Fitting a helical minibinder to a phage tail assembly chaperone

The starting design is a minibinder of 64 residues, with three helices preceded by a short loop. It has no settled way of sitting on its target, a phage tail assembly chaperone from Lactobacillaceae, so none of its residues can be assigned a partner with confidence. All structures and binding outcomes described here come from computational prediction, and none has been measured.

The target sequence, which may be one domain of the protein: MSVKIDVKNMLGTTKKVEVKTTTKNFKKAITFLRDMNHIQLEQMRNEKDSQDIEDSDSITALELNDRNMSSMLAMTDTVTNYIQSTLKLDEAQMEKLDEEHSLDEVMNFAMEIATKVTGSESEQGGEKDTLKV

The starting binder sequence: SRPNETRSERFLREFQEFMEEYKREHGGDDHDAMLEAARRHYRDFGGDSQLLPLLAFLFAQSLL

Predicted structure:
């Protein structure tokens, strides 16, 4: 079983990359999404902490900026590592992706991959489609 | 009301409302269409790189 990922926009080729829906690839996708959850919780806590800073407390403000930058770096690494390991891209392909696309575009691509890999498993589970509220 | 709501908290609330409305109107079967709708909402909200992890998590959650 596999899903095919359209890589035309991100890698400039007309081929689709096949990702087998193995337990290993499912685990990588879930790990990526969990890591995004951890990063977003960190960022939301930083926003709350920023609301409590006194205007004159520049040291705490700088510390919070440093934590924000660290979170953004972790996000960037997590996203690019997920794409590279799942699509098995070489260094030249990753360099091209990094140079030609914004972080927004790269994140969207990672979301597409994870969605297709995990969505294949959800469909096997007999997804119920009932209306709520 | 919503005093002291952060930008991320506002995005979370509004995104959940948006995706529930989207699923009610269009169903949840076309994940590519849902992703495009989610990205459009993020852009219209004024999303930046700091909201990307939240977007990813909330979108994955909405696929249930």
């Amino acid at each position: 079983m596999s899903v095919k990922i359209d890589v035309k926009n991100m890698l400039g080729t007309t081929k689709k990359v096949e990702v087998k829906t193995t337990t290993k690839n499912f685990k990588k996708a879930i790990t990526f999404l969990r890591d995004m959850n951890h990063i977003q919780l960190e960022q939301m806590r930083n926003e709350k902490d920023s609301q409590d800073i006194e205007d004159s407390d520049s040291i705490t403000a700088l510390e919070l900026n440093d934590r924000n930058m660290s979170s953004m770096l972790a996000m960037t690494d997590t996203v690019t590592n997920y794409i590279q390991s799942t699509l098995k891209l070489d260094e030249a392909q990753m360099e091209k992706l990094d140079e030609e696309h914004s972080l927004d575009e790269v994140m969207n691509f990672a979301m597409e991959i994870a969605t297709k890999v995990t969505g294949s498993e959800s469909e096997q589970g007999g997804e119920k489609d009932t209306l709520k509220v | 009301s919503r005093p002291n709501e952060t930008r991320s908290e506002r995005f979370l609330r509004e995104f959940q409302e948006f995706m529930e409305e989207y699923k009610r109107e269009h169903g949840g079967d076309d994940h590519d269409a849902m992703l495009e709708a989610a990205r459009r909402h993020y852009r219209d909200f004024g999303g930046d790189s700091q909201l990307l992890p939240l977007l990813a998590f909330l979108f994955a959650q909405s696929l249930l």

Each round applies one or more edits to the incumbent, the best design so far, and compares the variant with it. Edits are always to the binder, and target residues are identified as such.

Round 1 makes the edit R39→S in the second helix, where the arginine has no established partner. The variant ranks worse than the starting design and has no reliable placement on the target. Serine gives up both reach and positive charge, and it supports a helix less well, any of which could contribute.

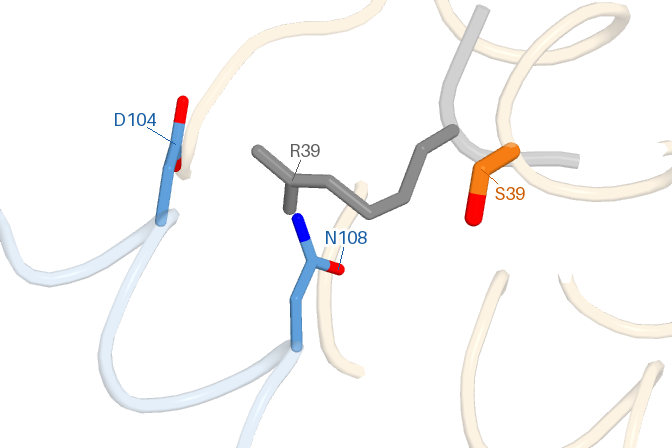
R39→S near target D104 and N108, with the old side chain in gray, the new one in orange and target residues in blue. These views use one predicted model apiece and draw its polar contacts as dashes; the text follows the consensus of the predictions, so the two can differ.

Round 2 tries T6→S, removing a methyl group from the opening loop while keeping the hydroxyl. The calculation disfavors the edit. The binder's position is uncertain both before and after, so no contact explains the result.

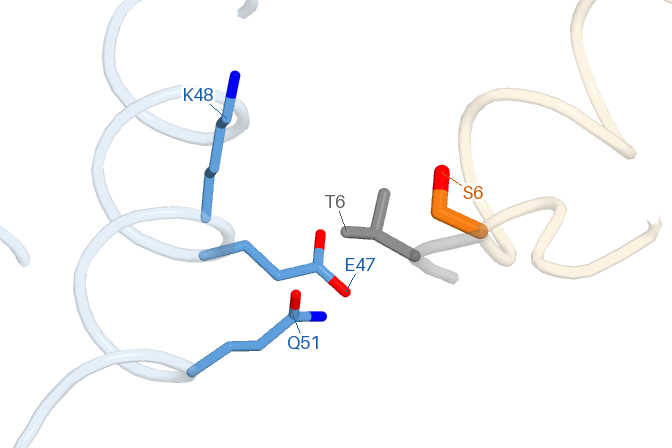
T6→S, shown with target E47, K48 and Q51.

Round 3 applies L55→V + F57→S, shrinking two hydrophobic side chains of the third helix and making one of them polar. Together they are predicted to diminish binding, and the pose remains unresolved. A loss of nonpolar surface is a plausible cause, although the two effects cannot be separated.

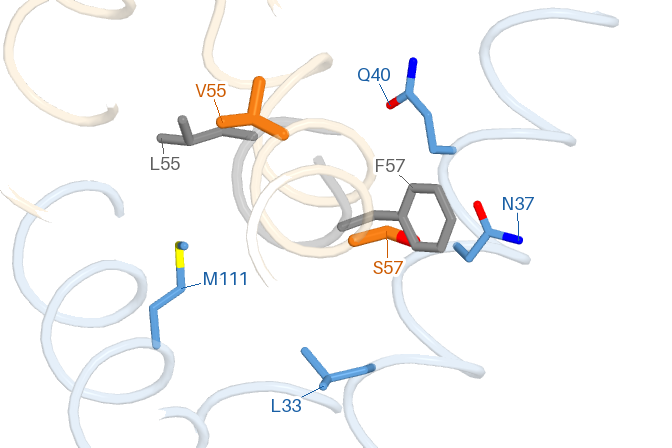
L55→V + F57→S, with target L33, N37, Q40 and M111.

Round 4 pairs a loop edit with one in the first helix, N4→D + E9→L, adding a negative charge at one site and removing it at the other. The pair ranks worse. No dependable interface emerges to show whether the relocated charge or the new leucine is responsible.

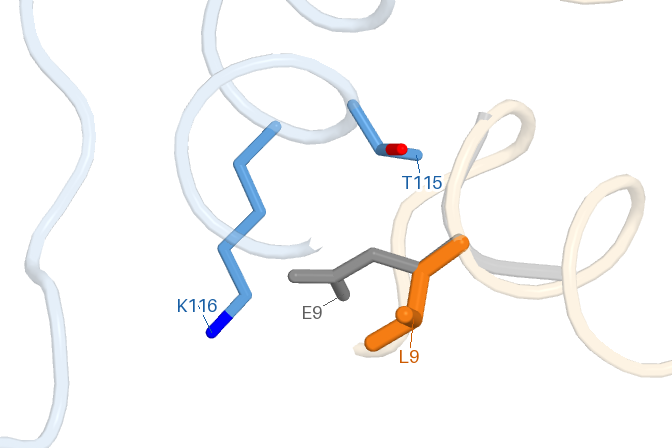
E9→L near target T115 and K116, with the old binder laid onto the new pose.

In round 5, E5→K reverses a charge in the opening loop. This is predicted to impair binding. The binder still lacks a definite position, so the loss cannot be traced to any particular pair of charges.

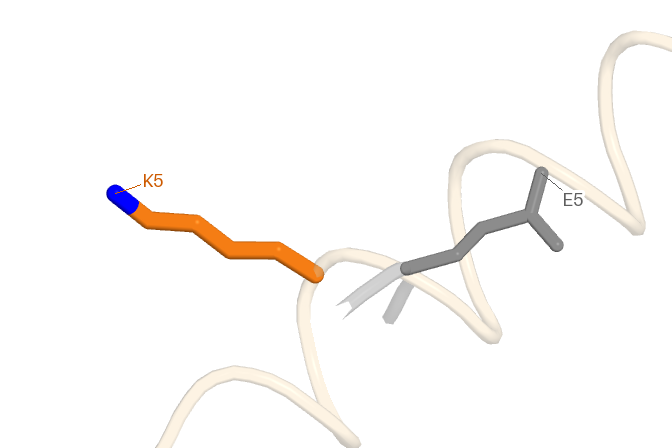
E5→K, with the old binder laid onto the new pose and no target residue near enough to draw.

Round 6 makes the single edit E9→F, exchanging an acid in the first helix for an aromatic ring. It is disfavored by the calculation, again without a trustworthy pose. Both variants with a hydrophobic residue here have fallen behind, which suggests, without proving, that glutamate suits the position better.

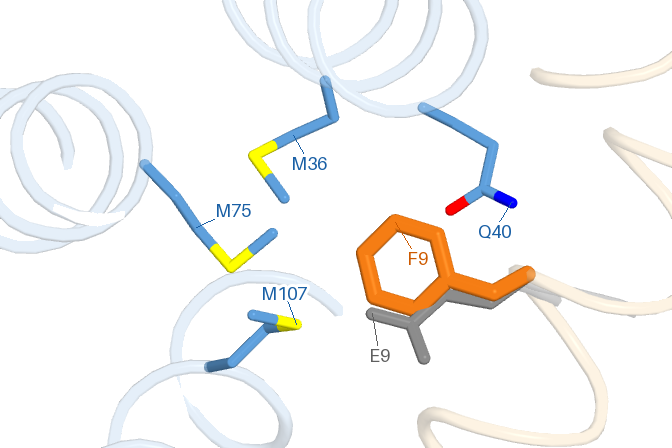
E9→F with target M36, Q40, M75 and M107, the old binder superimposed on the new pose.

Round 7 replaces an arginine in each of the first two helices, R24→A + R39→L. The variant ranks worse and its placement stays uncertain. Leucine is a good helix former, so if this result shares a cause with round 1, the loss of the charged group of R39 is the likelier one. The edit at position 24 could also be responsible.

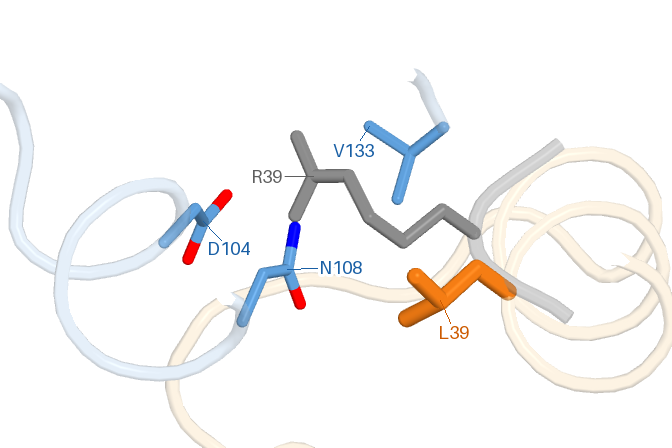
R39→L, shown with target D104, N108 and V133.

Round 8 combines H31→Q + F57→H, in the second and third helices. The combination is predicted to diminish binding and yields no clear interface. As in round 3, position 57 becomes more polar, but a companion edit again obscures its share of the outcome.

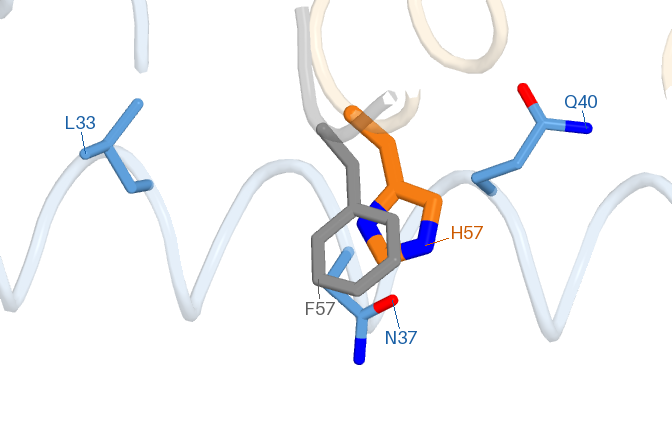
F57→H beside target L33, N37 and Q40.

Round 9 shortens two acidic side chains by a methylene group each, E5→D + E9→D. The calculation disfavors the pair, and the pose is still undetermined. Since charge is conserved, the cost may lie in shorter reach or in the poorer fit of aspartate to a helix at position 9.

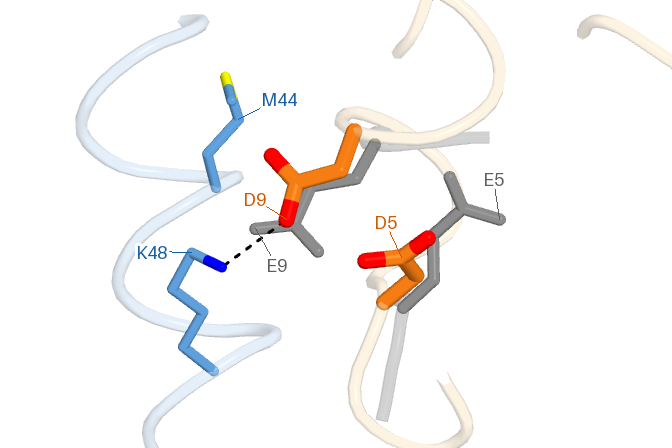
E5→D + E9→D, with target M44 and K48.

Round 10 tries F59→N, putting a small amide in place of a ring on the third helix. It ranks worse, and the starting design remains the incumbent. There are no reliable contacts to consult, but asparagine offers little hydrophobic surface for packing, whether within the binder or against a partner.

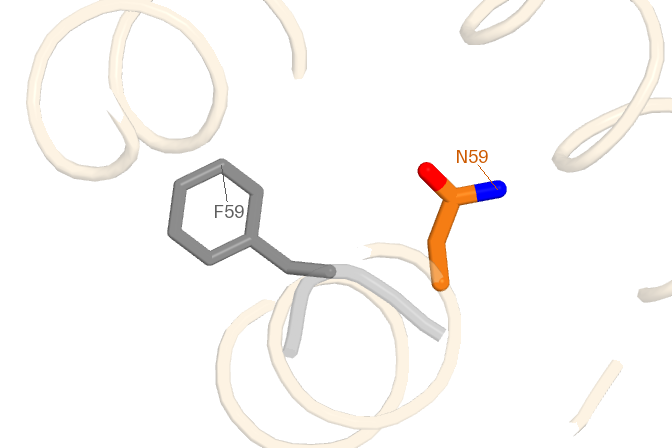
F59→N, with the old binder laid onto the new pose and no target residue within drawing range.

Round 11 makes the edit F57→V on the third helix, where the phenylalanine has no assignable contacts. The edit is predicted to improve binding, and the variant becomes the incumbent. The binder now takes a definite position, with V57 resting against target M36 and N37. Valine is still hydrophobic but much more compact, so a likely reading is that the ring was too bulky to let the helix settle against the target. Serine and histidine are also smaller than phenylalanine, and their polarity may explain why those variants fared differently, though neither was tested alone.

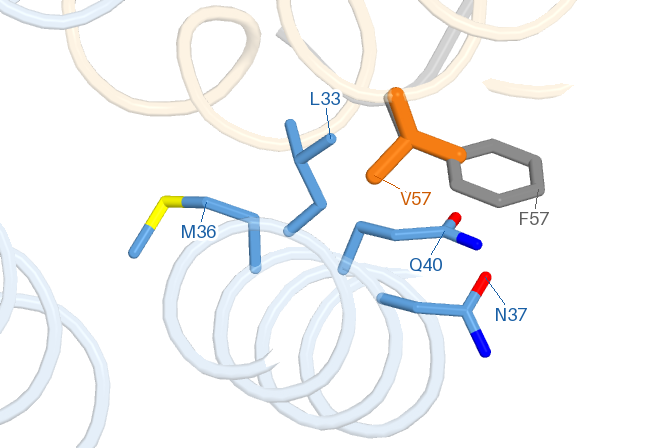
F57→V, shown with target L33, M36, N37 and Q40.

Round 12 applies R7→H + L52→N to the design carrying V57. R7, in the first helix, has a backbone hydrogen bond with target E47, while L52, in the third, lies against target L103, D104 and M107. The variant ranks far worse, and the defined pose is lost. Asparagine is probably a poor substitute for leucine beside the target's leucine and methionine, but the histidine may also do harm.

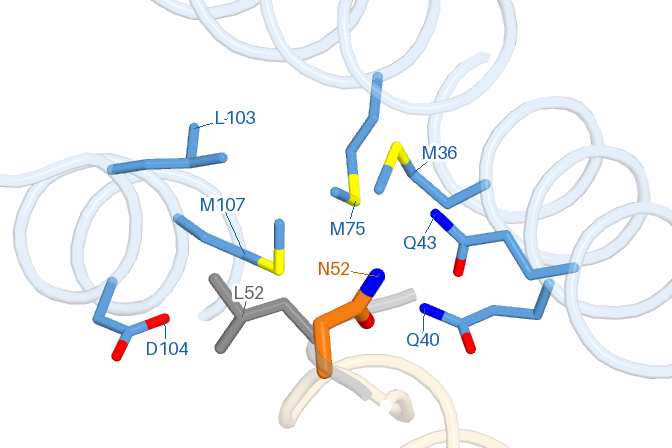
L52→N among target residues including M75, L103, D104 and M107.

Round 13 tests R7→F alone, at the residue linked by a backbone hydrogen bond to target E47. The calculation strongly disfavors it and can no longer place the binder with confidence. A backbone bond need not depend on the side chain, so that contact does not explain the size of the loss. Arginine may help through its charge or through the local conformation, either of which would also fit round 12.

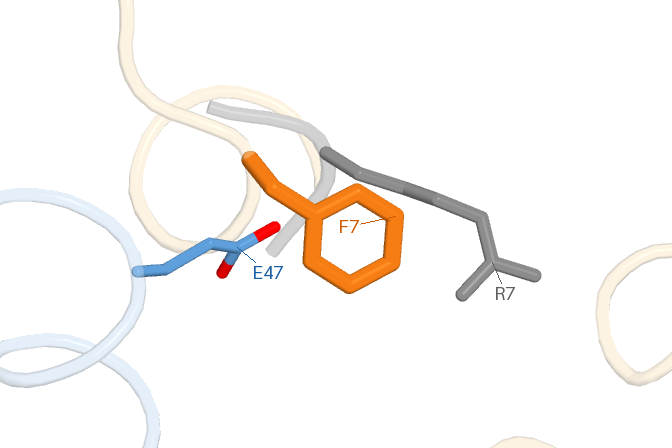
R7→F near target E47, with the variant laid onto the earlier design's pose.

Round 14 introduces L35→K in the second helix, where the leucine presses on target M111 and E112. The edit is predicted to impair binding severely, leaving no reliable pose. Although lysine might seem a natural partner for target E112, the result suggests that covering the neighboring methionine with a nonpolar group matters more. A charge that becomes partly buried must shed water, and a nearby acid does not always repay that cost.

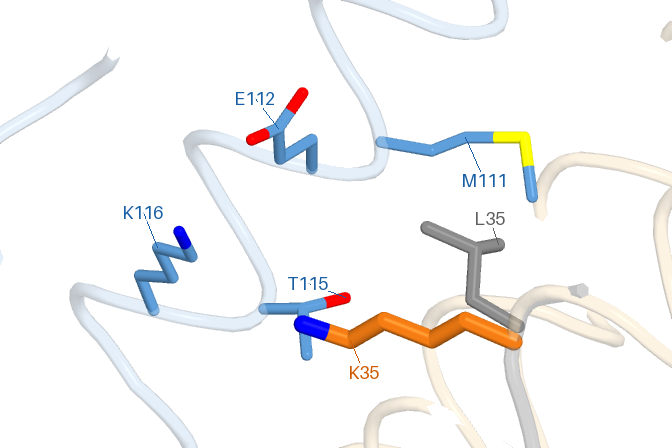
L35→K with target M111, E112, T115 and K116, the variant superimposed on the earlier design's pose.

Round 15 makes the edit L54→Y on the third helix, where the leucine touches target Q40. This variant ranks far worse, and its position on the target becomes uncertain. The longer, rigid tyrosine probably lacks room where the binder's helix meets the target's, much as phenylalanine seems to at position 57.

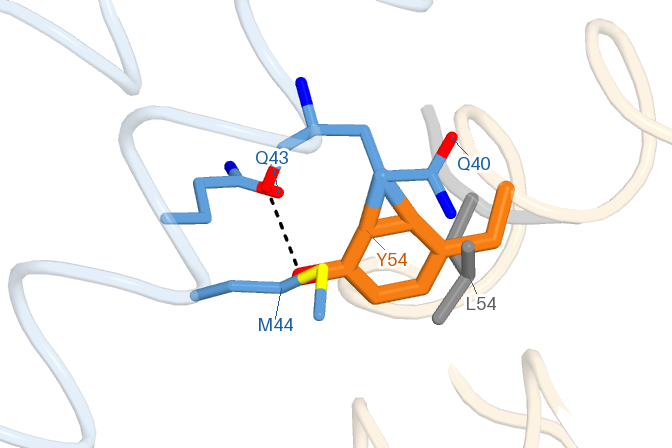
L54→Y beside target Q40, Q43 and M44.

Round 16 makes the same exchange one residue along, L55→Y, at a leucine in contact with target M111. It is predicted to boost binding and joins V57 in the incumbent. Y55 keeps the methionine contact, and it also lies against target N108 and forms a hydrogen bond with it. Elsewhere, binder D32 gains a salt bridge with target K116, binder L52 reaches target M75 and binder L54 reaches target M44, while binder Y42 loses its hydrogen bond to target D104.

Consecutive residues on a helix point about a hundred degrees apart, so positions 54 and 55 face different surroundings. Tyrosine probably suits the latter because a methionine and an amide side by side can use both its ring and its ability to form hydrogen bonds. The changes farther away suggest that the whole binder also shifts a little.

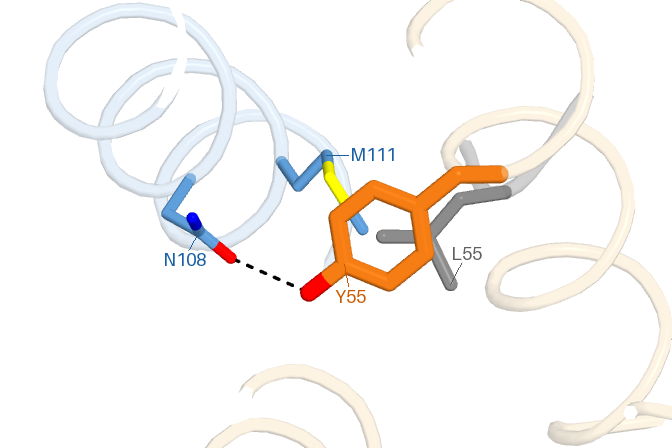
L55→Y, shown with target N108 and M111.

Round 17 combines R43→K + S49→P. R43, in the second helix, forms a salt bridge with target D104, and S49, at the beginning of the third, rests on target M72. The calculation favors the pair, and both edits are carried forward. K43 preserves the salt bridge, and binder R39 gains one with the same aspartate. P49 only grazes target M72, M75 and L103, so its direct packing is an unlikely explanation. Proline is often well tolerated in the first turn of a helix and may steady it, or lysine may leave room for R39 to approach the acid. Neither edit can be credited alone.

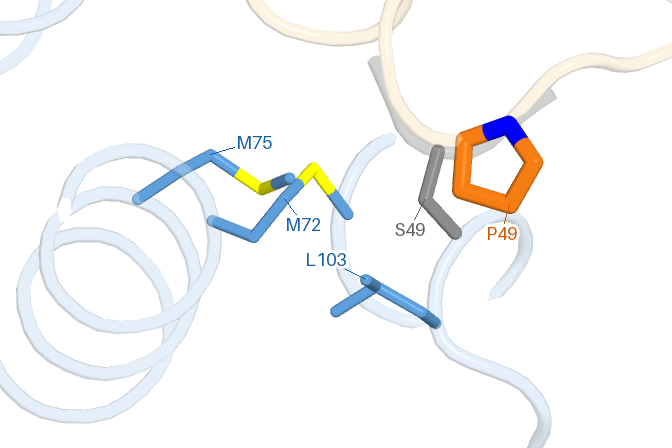
S49→P near target M72, M75 and L103.

Round 18 tries P53→F, at a third-helix proline nestled among target M36, I39, Q40 and M75. The edit is predicted to diminish binding sharply, and the binder loses its defined placement. These surroundings are largely hydrophobic, but the compact proline already reaches them, and a projecting phenyl ring would probably push the two surfaces apart.

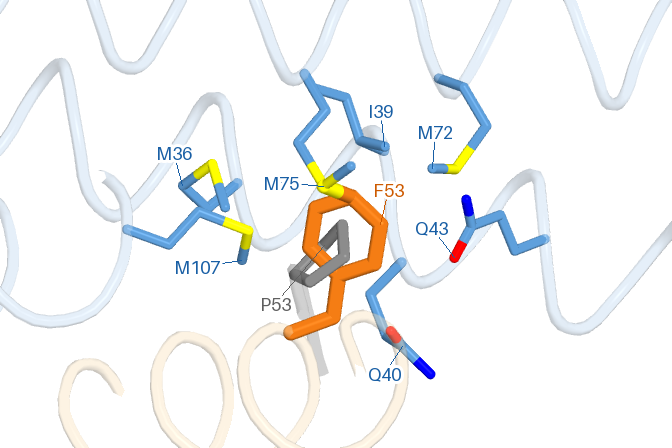
P53→F among target residues including M36, I39, Q40 and M75.

Round 19 makes the edit N4→R in the opening loop, where the asparagine has backbone hydrogen bonds with target K48 and Q51. Predicted binding is essentially unchanged, and the incumbent keeps N4. R4 retains the bond to target K48 but not the one to target Q51, which suggests that the latter contributes little or that arginine makes up for it in some other way.

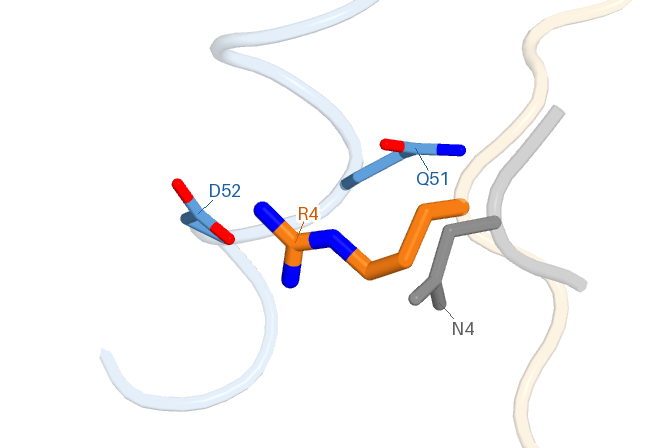
N4→R, shown with target Q51 and D52.

The best design overall is the incumbent from round 17, carrying R43→K + S49→P + L55→Y + F57→V. It ranks far better than the starting design, and its interface is predicted with confidence.

Its sequence: SRPNETRSERFLREFQEFMEEYKREHGGDDHDAMLEAARRHYKDFGGDPQLLPLYAVLFAQSLL

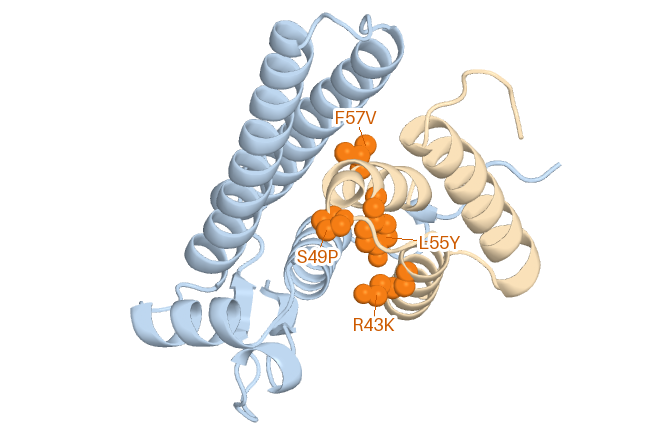
The whole final complex, with the target in pale blue, the binder in pale orange and the side chains that differ from the start as orange spheres.

Against this target, the predictions favor a binder that lays a closely fitted hydrophobic helix on a surface rich in methionine. Binder L52 covers target M75, L103, D104 and M107, while binder P53, L54, V57 and A60 follow the target helix from L33 to M44. Small or medium nonpolar side chains suit this face, and the variants with an aromatic ring at 53, 54 or 57 all rank below their counterparts. A ring is favored at 55, where tyrosine meets target M111 and forms a hydrogen bond with target N108. Binder L35, A56 and F59 gather around the same methionine, with binder H31 and L63 on target T115 nearby.

Around this center, the favored design pairs opposite charges. Basic R39 and K43 of the binder meet target D104, with R39 also reaching target E105, and acidic E9 and D32 of the binder meet target K48 and K116, respectively. Binder N4, R7 and S8 add backbone hydrogen bonds along target E47, K48 and Q51, and position 7 is best left as arginine, although its contacts do not show why. The predictions argue against removing the charges at 9 and 39, against adding bulk where the helices already meet closely, and against polar or charged side chains at 35, 59 and probably 52 and 57.